User: The target is a polymerase beta nucleotidyltransferase domain-containing protein from Piscirickettsiaceae: MLQLNEQQRQQVINLVSSTLSEPHEIYAYGSRTKGQARTYSDLDLLVRAQQKLPIETLFKLKDAFEFSELPFRVDIQDWYAMDDGFKANIESSLIQIA

The starting minibinder is: QDIDLLYEYLARRYGGSPLELEIILDAEDADDEDAMVEVRIYHIEKRRYLASFNFSREDSDELIKRYGVEPELDSNNRYVYRIRIIIR

In silico complex, binder last:
Amino acid sequence: MLQLNEQQRQQVINLVSSTLSEPHEIYAYGSRTKGQARTYSDLDLLVRAQQKLPIETLFKLKDAFEFSELPFRVDIQDWYAMDDGFKANIESSLIQIA
Amino acid sequence: QDIDLLYEYLARRYGGSPLELEIILDAEDADDEDAMVEVRIYHIEKRRYLASFNFSREDSDELIKRYGVEPELDSNNRYVYRIRIIIR
């Protein structure tokens, strides 16, 4: 179960929507949802728009989270830039945030 | 060029720092021209992961060629190329 209170959830939503004007979905995944994290990122997110984002847009997303007041690190990725094999491995564990 | 954009971004955020870029390719995907390749960014002095990005095979191969690095095969059957730079 992903530990994210409602205020943090809304902050995630606002950070993404302030950078992306197009329709999109936000998901959490990764070792924090399965208890396998060692010492790397605190929260893994992906964004799924209608198509692959320009890489500069992904840079802006990463900056938005880096300079946010969230109390944990966020590693956000573009669903359409992820490898198909990796997507297949994580798909059953995705938790939708928005 | 996505690789040039990456260097510009890293320089803006981490200029002057010694970074390690790890290019990670599953050995099973070595012949798949459509596979996406993960590039992980580590801060050598701080000993921590900074970020990762996914690149096409074309872009990742350009990076490998530019630095002339050889891969290692890790315990998860992945080729890992390591590039150490001081980002400007």

Where do they meet?

Expert: The binder's first helix lies against target I55, E56, F59, D63 and E66. Its third strand runs past target K62, D75 and Q77, while binder M36 reaches target A81, M82 and D83. Every structure and binding effect here is a computed estimate, with nothing measured.

User: With the start as the reference, what does Y49->G do? This third-strand tyrosine packs on and hydrogen-bonds to target D75, and its backbone bonds to target R73.

Expert: The predicted effect is strongly negative, and no reliable pose emerges. Glycine removes the ring and probably loosens the strand.

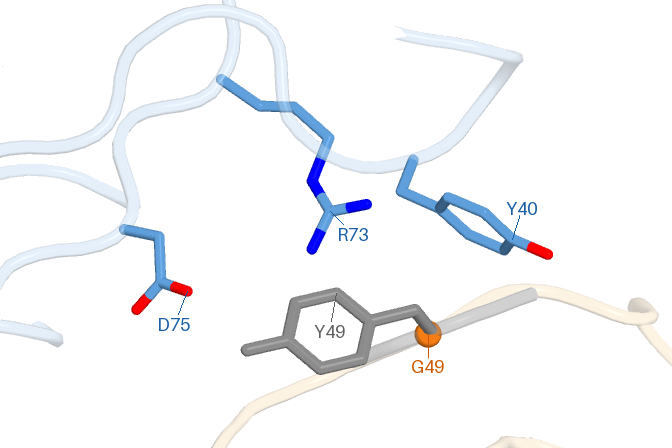
Y49->G overlaid on the reference pose near target Y40, R73 and D75, with the old side chain gray, the new orange and target residues blue. Throughout, dashed lines are the polar contacts of just the one model drawn; the text follows the consensus of the predictions, so the two can differ.

User: And R13->M? The helix arginine forms salt bridges with target D63 and E66.

Expert: Predicted binding is sharply reduced, with no dependable placement. Uncharged methionine cannot pair with those acids, which likely explains the loss.

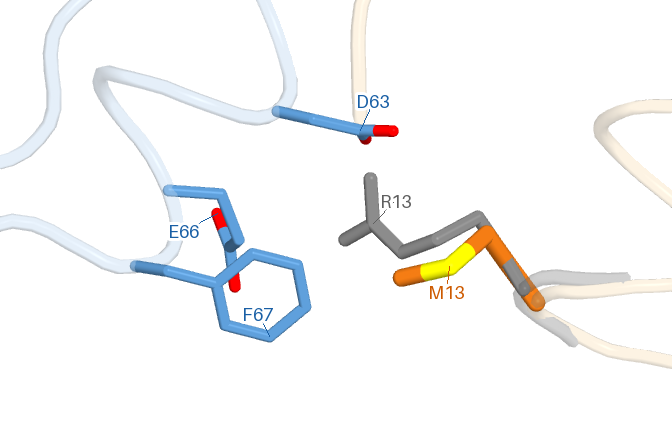
R13->M overlaid on the reference pose near target D63, E66 and F67.

User: What about R40->F? This second-strand arginine has no stable target contact.

Expert: The swap is computed to be favorable, and the mutant becomes the reference. Binder F40 packs on target R38, plausibly giving it a flat surface in place of a competing positive charge.

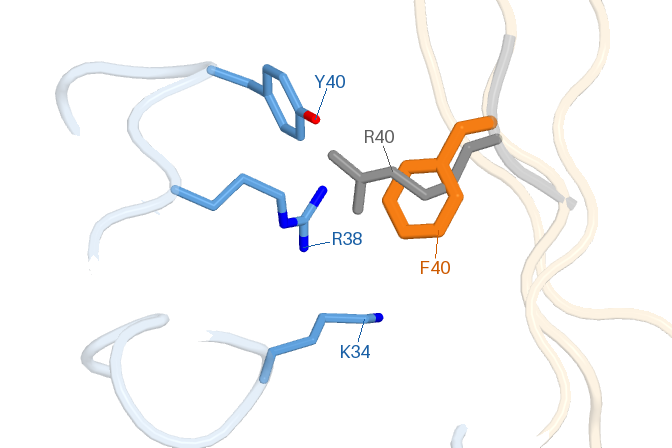
R40->F with target K34, R38 and Y40.

User: How does A51->D fare? The third-strand alanine only grazes target K62.

Expert: Predicted binding is essentially unchanged, so the reference stays. The aspartate forms a salt bridge with K62 but sits near target D75, so attraction and repulsion may cancel.

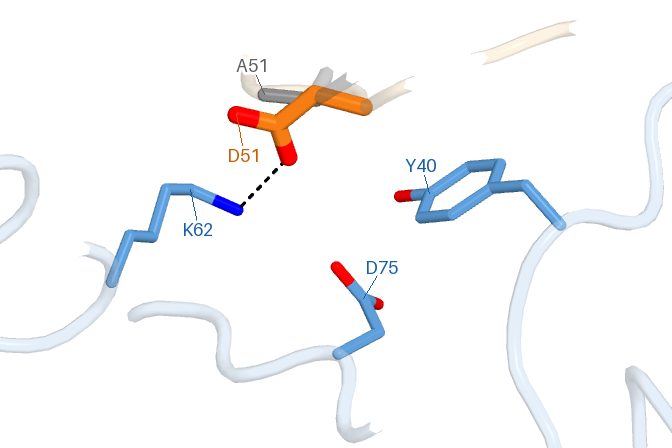
A51->D with target Y40, K62 and D75.

User: What happens with F40->Y, where the phenylalanine rests on target R38?

Expert: It is computed to be highly unfavorable. The tyrosine loses that packing and only brushes target K34 and Q36, perhaps because its hydroxyl forces the ring to move.

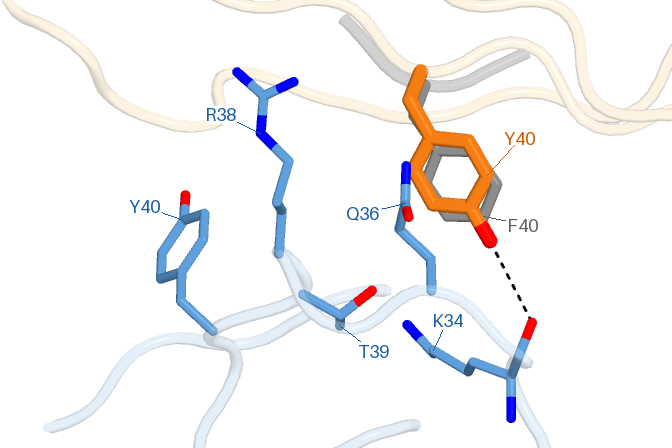
F40->Y with target K34, Q36, R38, T39 and Y40.

User: Take R13->K + A51->D. The arginine now pairs with target D63 and packs on F67, and the alanine skims target K62.

Expert: Predicted binding is improved, and both swaps enter the reference. Binder K13 bridges D63 and E66, D51 pairs with K62, and binder S52 gains hydrogen bonds to target Y40. Since A51->D alone is neutral, the lysine probably matters, though it may need the aspartate alongside it.

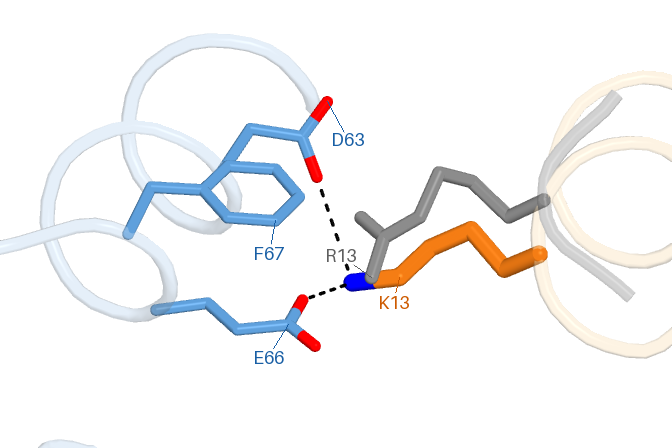
R13->K with target D63, E66 and F67.

User: And L6->M + N54->D? The helix leucine packs on target F59, the third-strand asparagine on target A81.

Expert: The predicted effect is very negative, leaving no trustworthy pose. Methionine may fit F59 poorly, or aspartate may be repelled by target D78 and D83; the two cannot be separated.

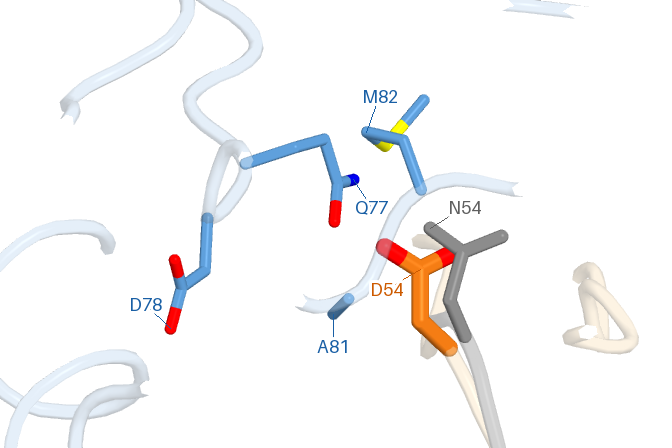
N54->D overlaid on the reference pose near target Q77, D78, A81 and M82.

User: What of L6->F + V80->M? The leucine lies on target F59, and the fifth-strand valine hardly reaches target R38.

Expert: Predicted binding is reduced. Binder F6 makes only glancing contact with F59, and M80 stays marginal. Lost helix packing is a plausible cause, but neither swap is isolated.

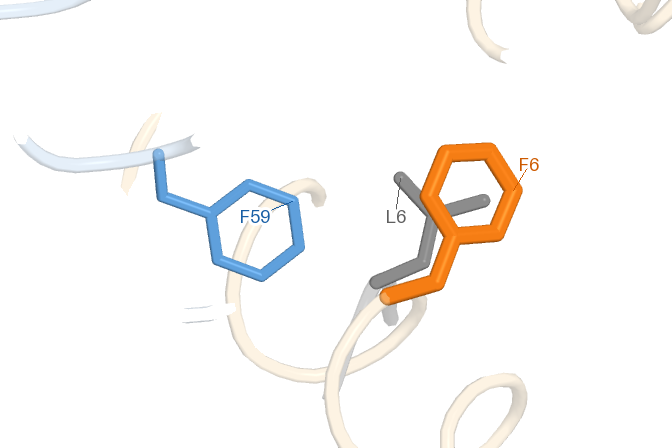
L6->F with target F59.

User: What does F40->I do? The ring now packs on both target R38 and target Y40.

Expert: This is computed to be strongly unfavorable. Isoleucine holds no lasting target contact, and binder E22 loses its salt bridge to R38. Together with the tyrosine result, this suggests the position needs a flat ring without a polar tip.

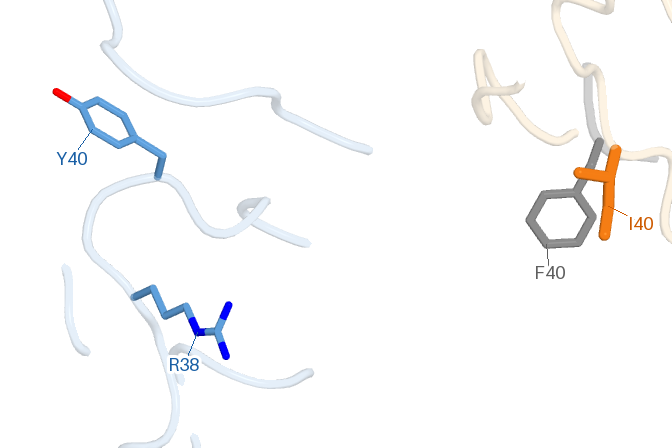
F40->I with target R38 and Y40.

User: How about D26->F? This first-strand aspartate pairs with target K34.

Expert: Predicted binding is greatly reduced, and the pose becomes uncertain. Replacing a charge partner with a bulky nonpolar ring probably suits this basic patch badly.

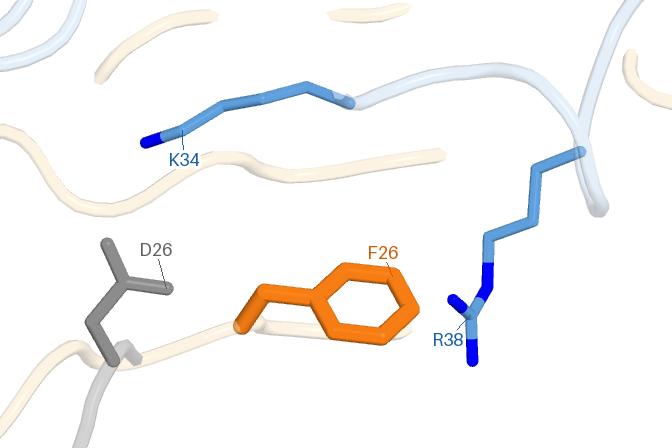
D26->F overlaid on the reference pose near target K34 and R38.

User: And M36->A? The second-strand methionine packs on target A81, M82 and D83, with a backbone hydrogen bond to D83.

Expert: The predicted effect is neutral, and M36 stays. Alanine keeps the bond and packing with D83, so the longer side chain seems dispensable.

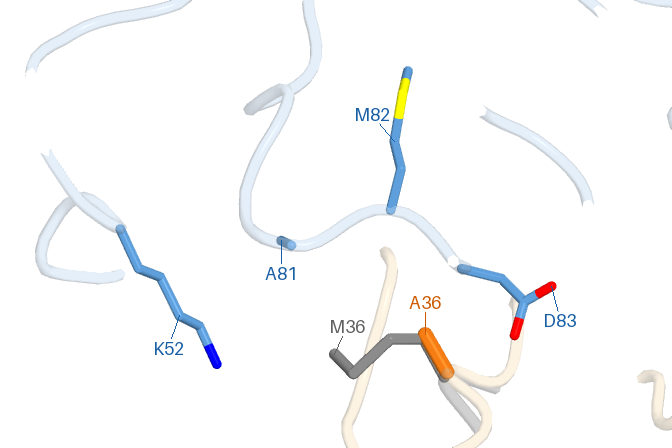
M36->A with target K52, A81, M82 and D83.

User: Consider E22->S + R48->L. The first-strand glutamate pairs with target R38, while the third-strand arginine has no consistent contact.

Expert: The pair is computed to be very unfavorable, with no credible pose. Losing the salt bridge is the apparent cause, though the leucine could contribute.

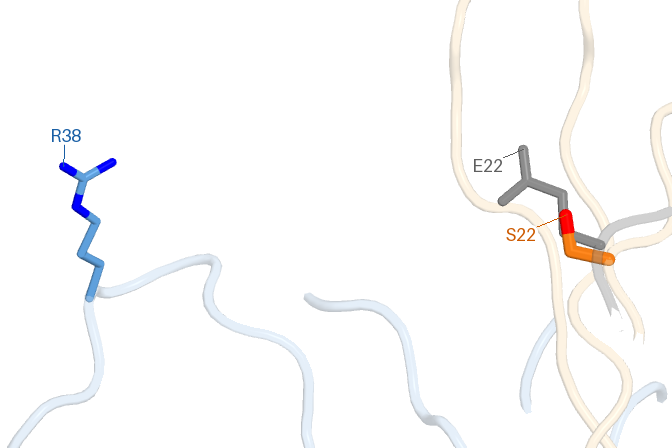
E22->S with target R38.

User: What about N54->W, where the asparagine touches only target A81?

Expert: The predicted effect is positive, making this mutant the reference. Tryptophan packs on target A81, M82, D83 and F86. Its broad ring likely covers a largely nonpolar patch that asparagine leaves open.

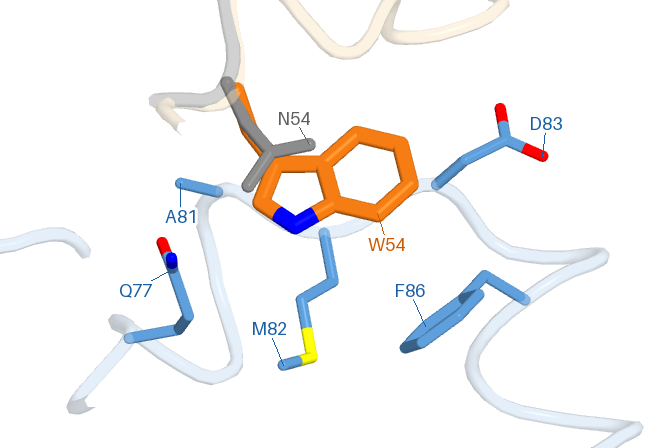
N54->W with target Q77, A81, M82, D83 and F86.

User: And Y9->F + I24->M? The helix tyrosine packs on target F59 and D63 and hydrogen-bonds to D63. The first-strand isoleucine lies against target R38.

Expert: Predicted binding is about the same, so neither is kept. Binder F9 retains F59, and M24 retains R38. The hydroxyl's bond appears optional, unless the methionine compensates.

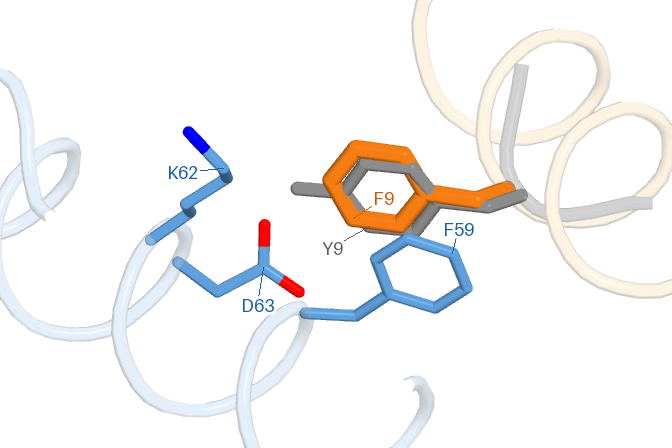
Y9->F with target F59, K62 and D63.

User: How does M36->I fare? The methionine still contacts target A81, M82 and D83.

Expert: The computed effect is negligible, and the reference holds. Isoleucine packs only on D83 and lacks the backbone bond, so this position seems tolerant.

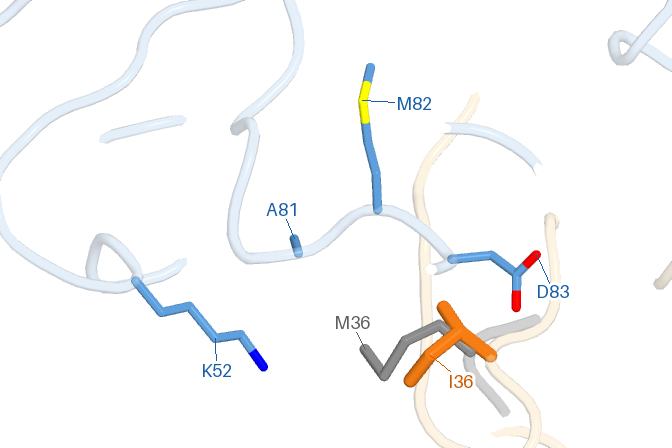
M36->I with target K52, A81, M82 and D83.

User: What about L50->H + D51->K in the third strand? The leucine grazes target Y40, and the aspartate pairs with target K62 near D75.

Expert: Predicted binding is much reduced. The binder shifts: its K51 pairs with target E66, H50 skims target T39 and R73, and F40 leaves target R38. Repulsion from K62 may drive this, but the histidine could share responsibility.

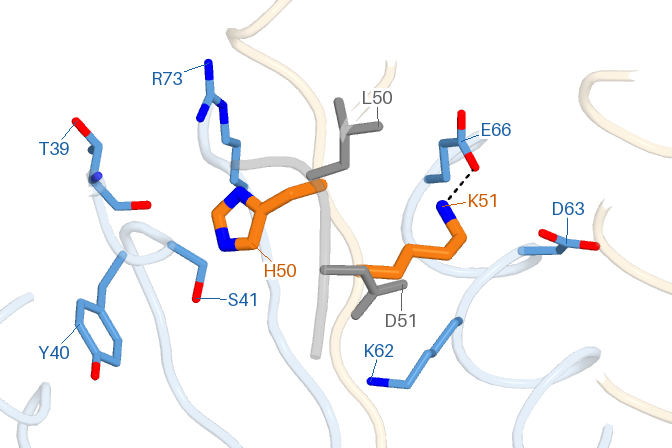
L50->H + D51->K with target T39, Y40, S41, K62, D63, E66 and R73.

User: And D51->S, replacing that same partner of target K62?

Expert: Predicted binding is effectively unchanged, and D51 stays. Serine hydrogen-bonds to K62 and avoids the like charge of target D75, probably an even trade.

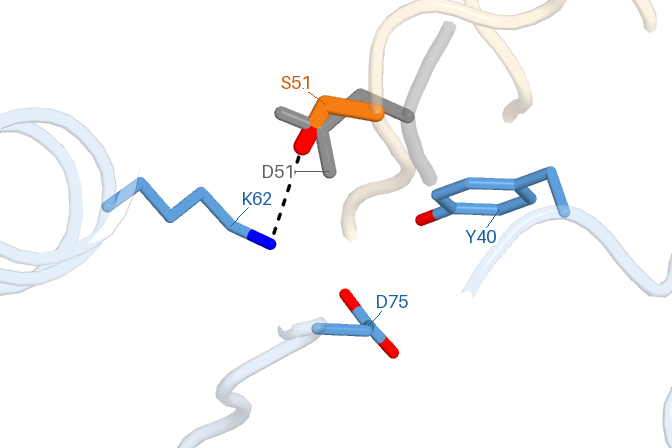
D51->S with target Y40, K62 and D75.

User: Which design comes out best?

Expert: The one carrying R13->K + R40->F + A51->D + N54->W, whose predicted binding is greatly improved over the start, with a confidently modelled interface: QDIDLLYEYLARKYGGSPLELEIILDAEDADDEDAMVEVFIYHIEKRRYLDSFWFSREDSDELIKRYGVEPELDSNNRYVYRIRIIIR

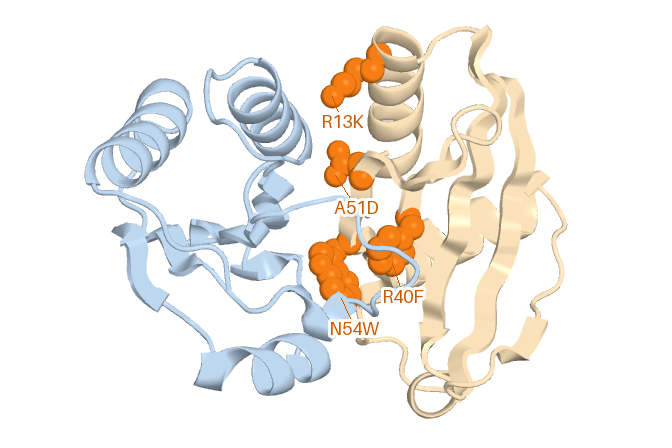
The final complex, target pale blue and binder pale orange, with side chains that differ from the start as orange spheres.

User: What does this target want from a binder?

Expert: The predictions favor phenylalanine at binder 40 against target R38 and Y40, tryptophan at binder 54 over target A81 to F86, and a positive residue at binder 13 facing target D63 and E66. They also support keeping tyrosine at binder 49 and an acid at binder 26 near target K34. Evidence for binder L6 on target F59 and binder E22 beside target R38 comes only from paired swaps. Binder D2, L5, Y9, F53 and F55 pack along the target helix, and binder S52 supplies hydrogen bonds.

Binder 36 tolerates alanine or isoleucine, and binder 51 accepts alanine, serine or aspartate. The predictions argue against glycine at 49, nonpolar residues at 13 or 26, tyrosine or isoleucine at 40 and, less certainly, lysine at 51 or aspartate at 54.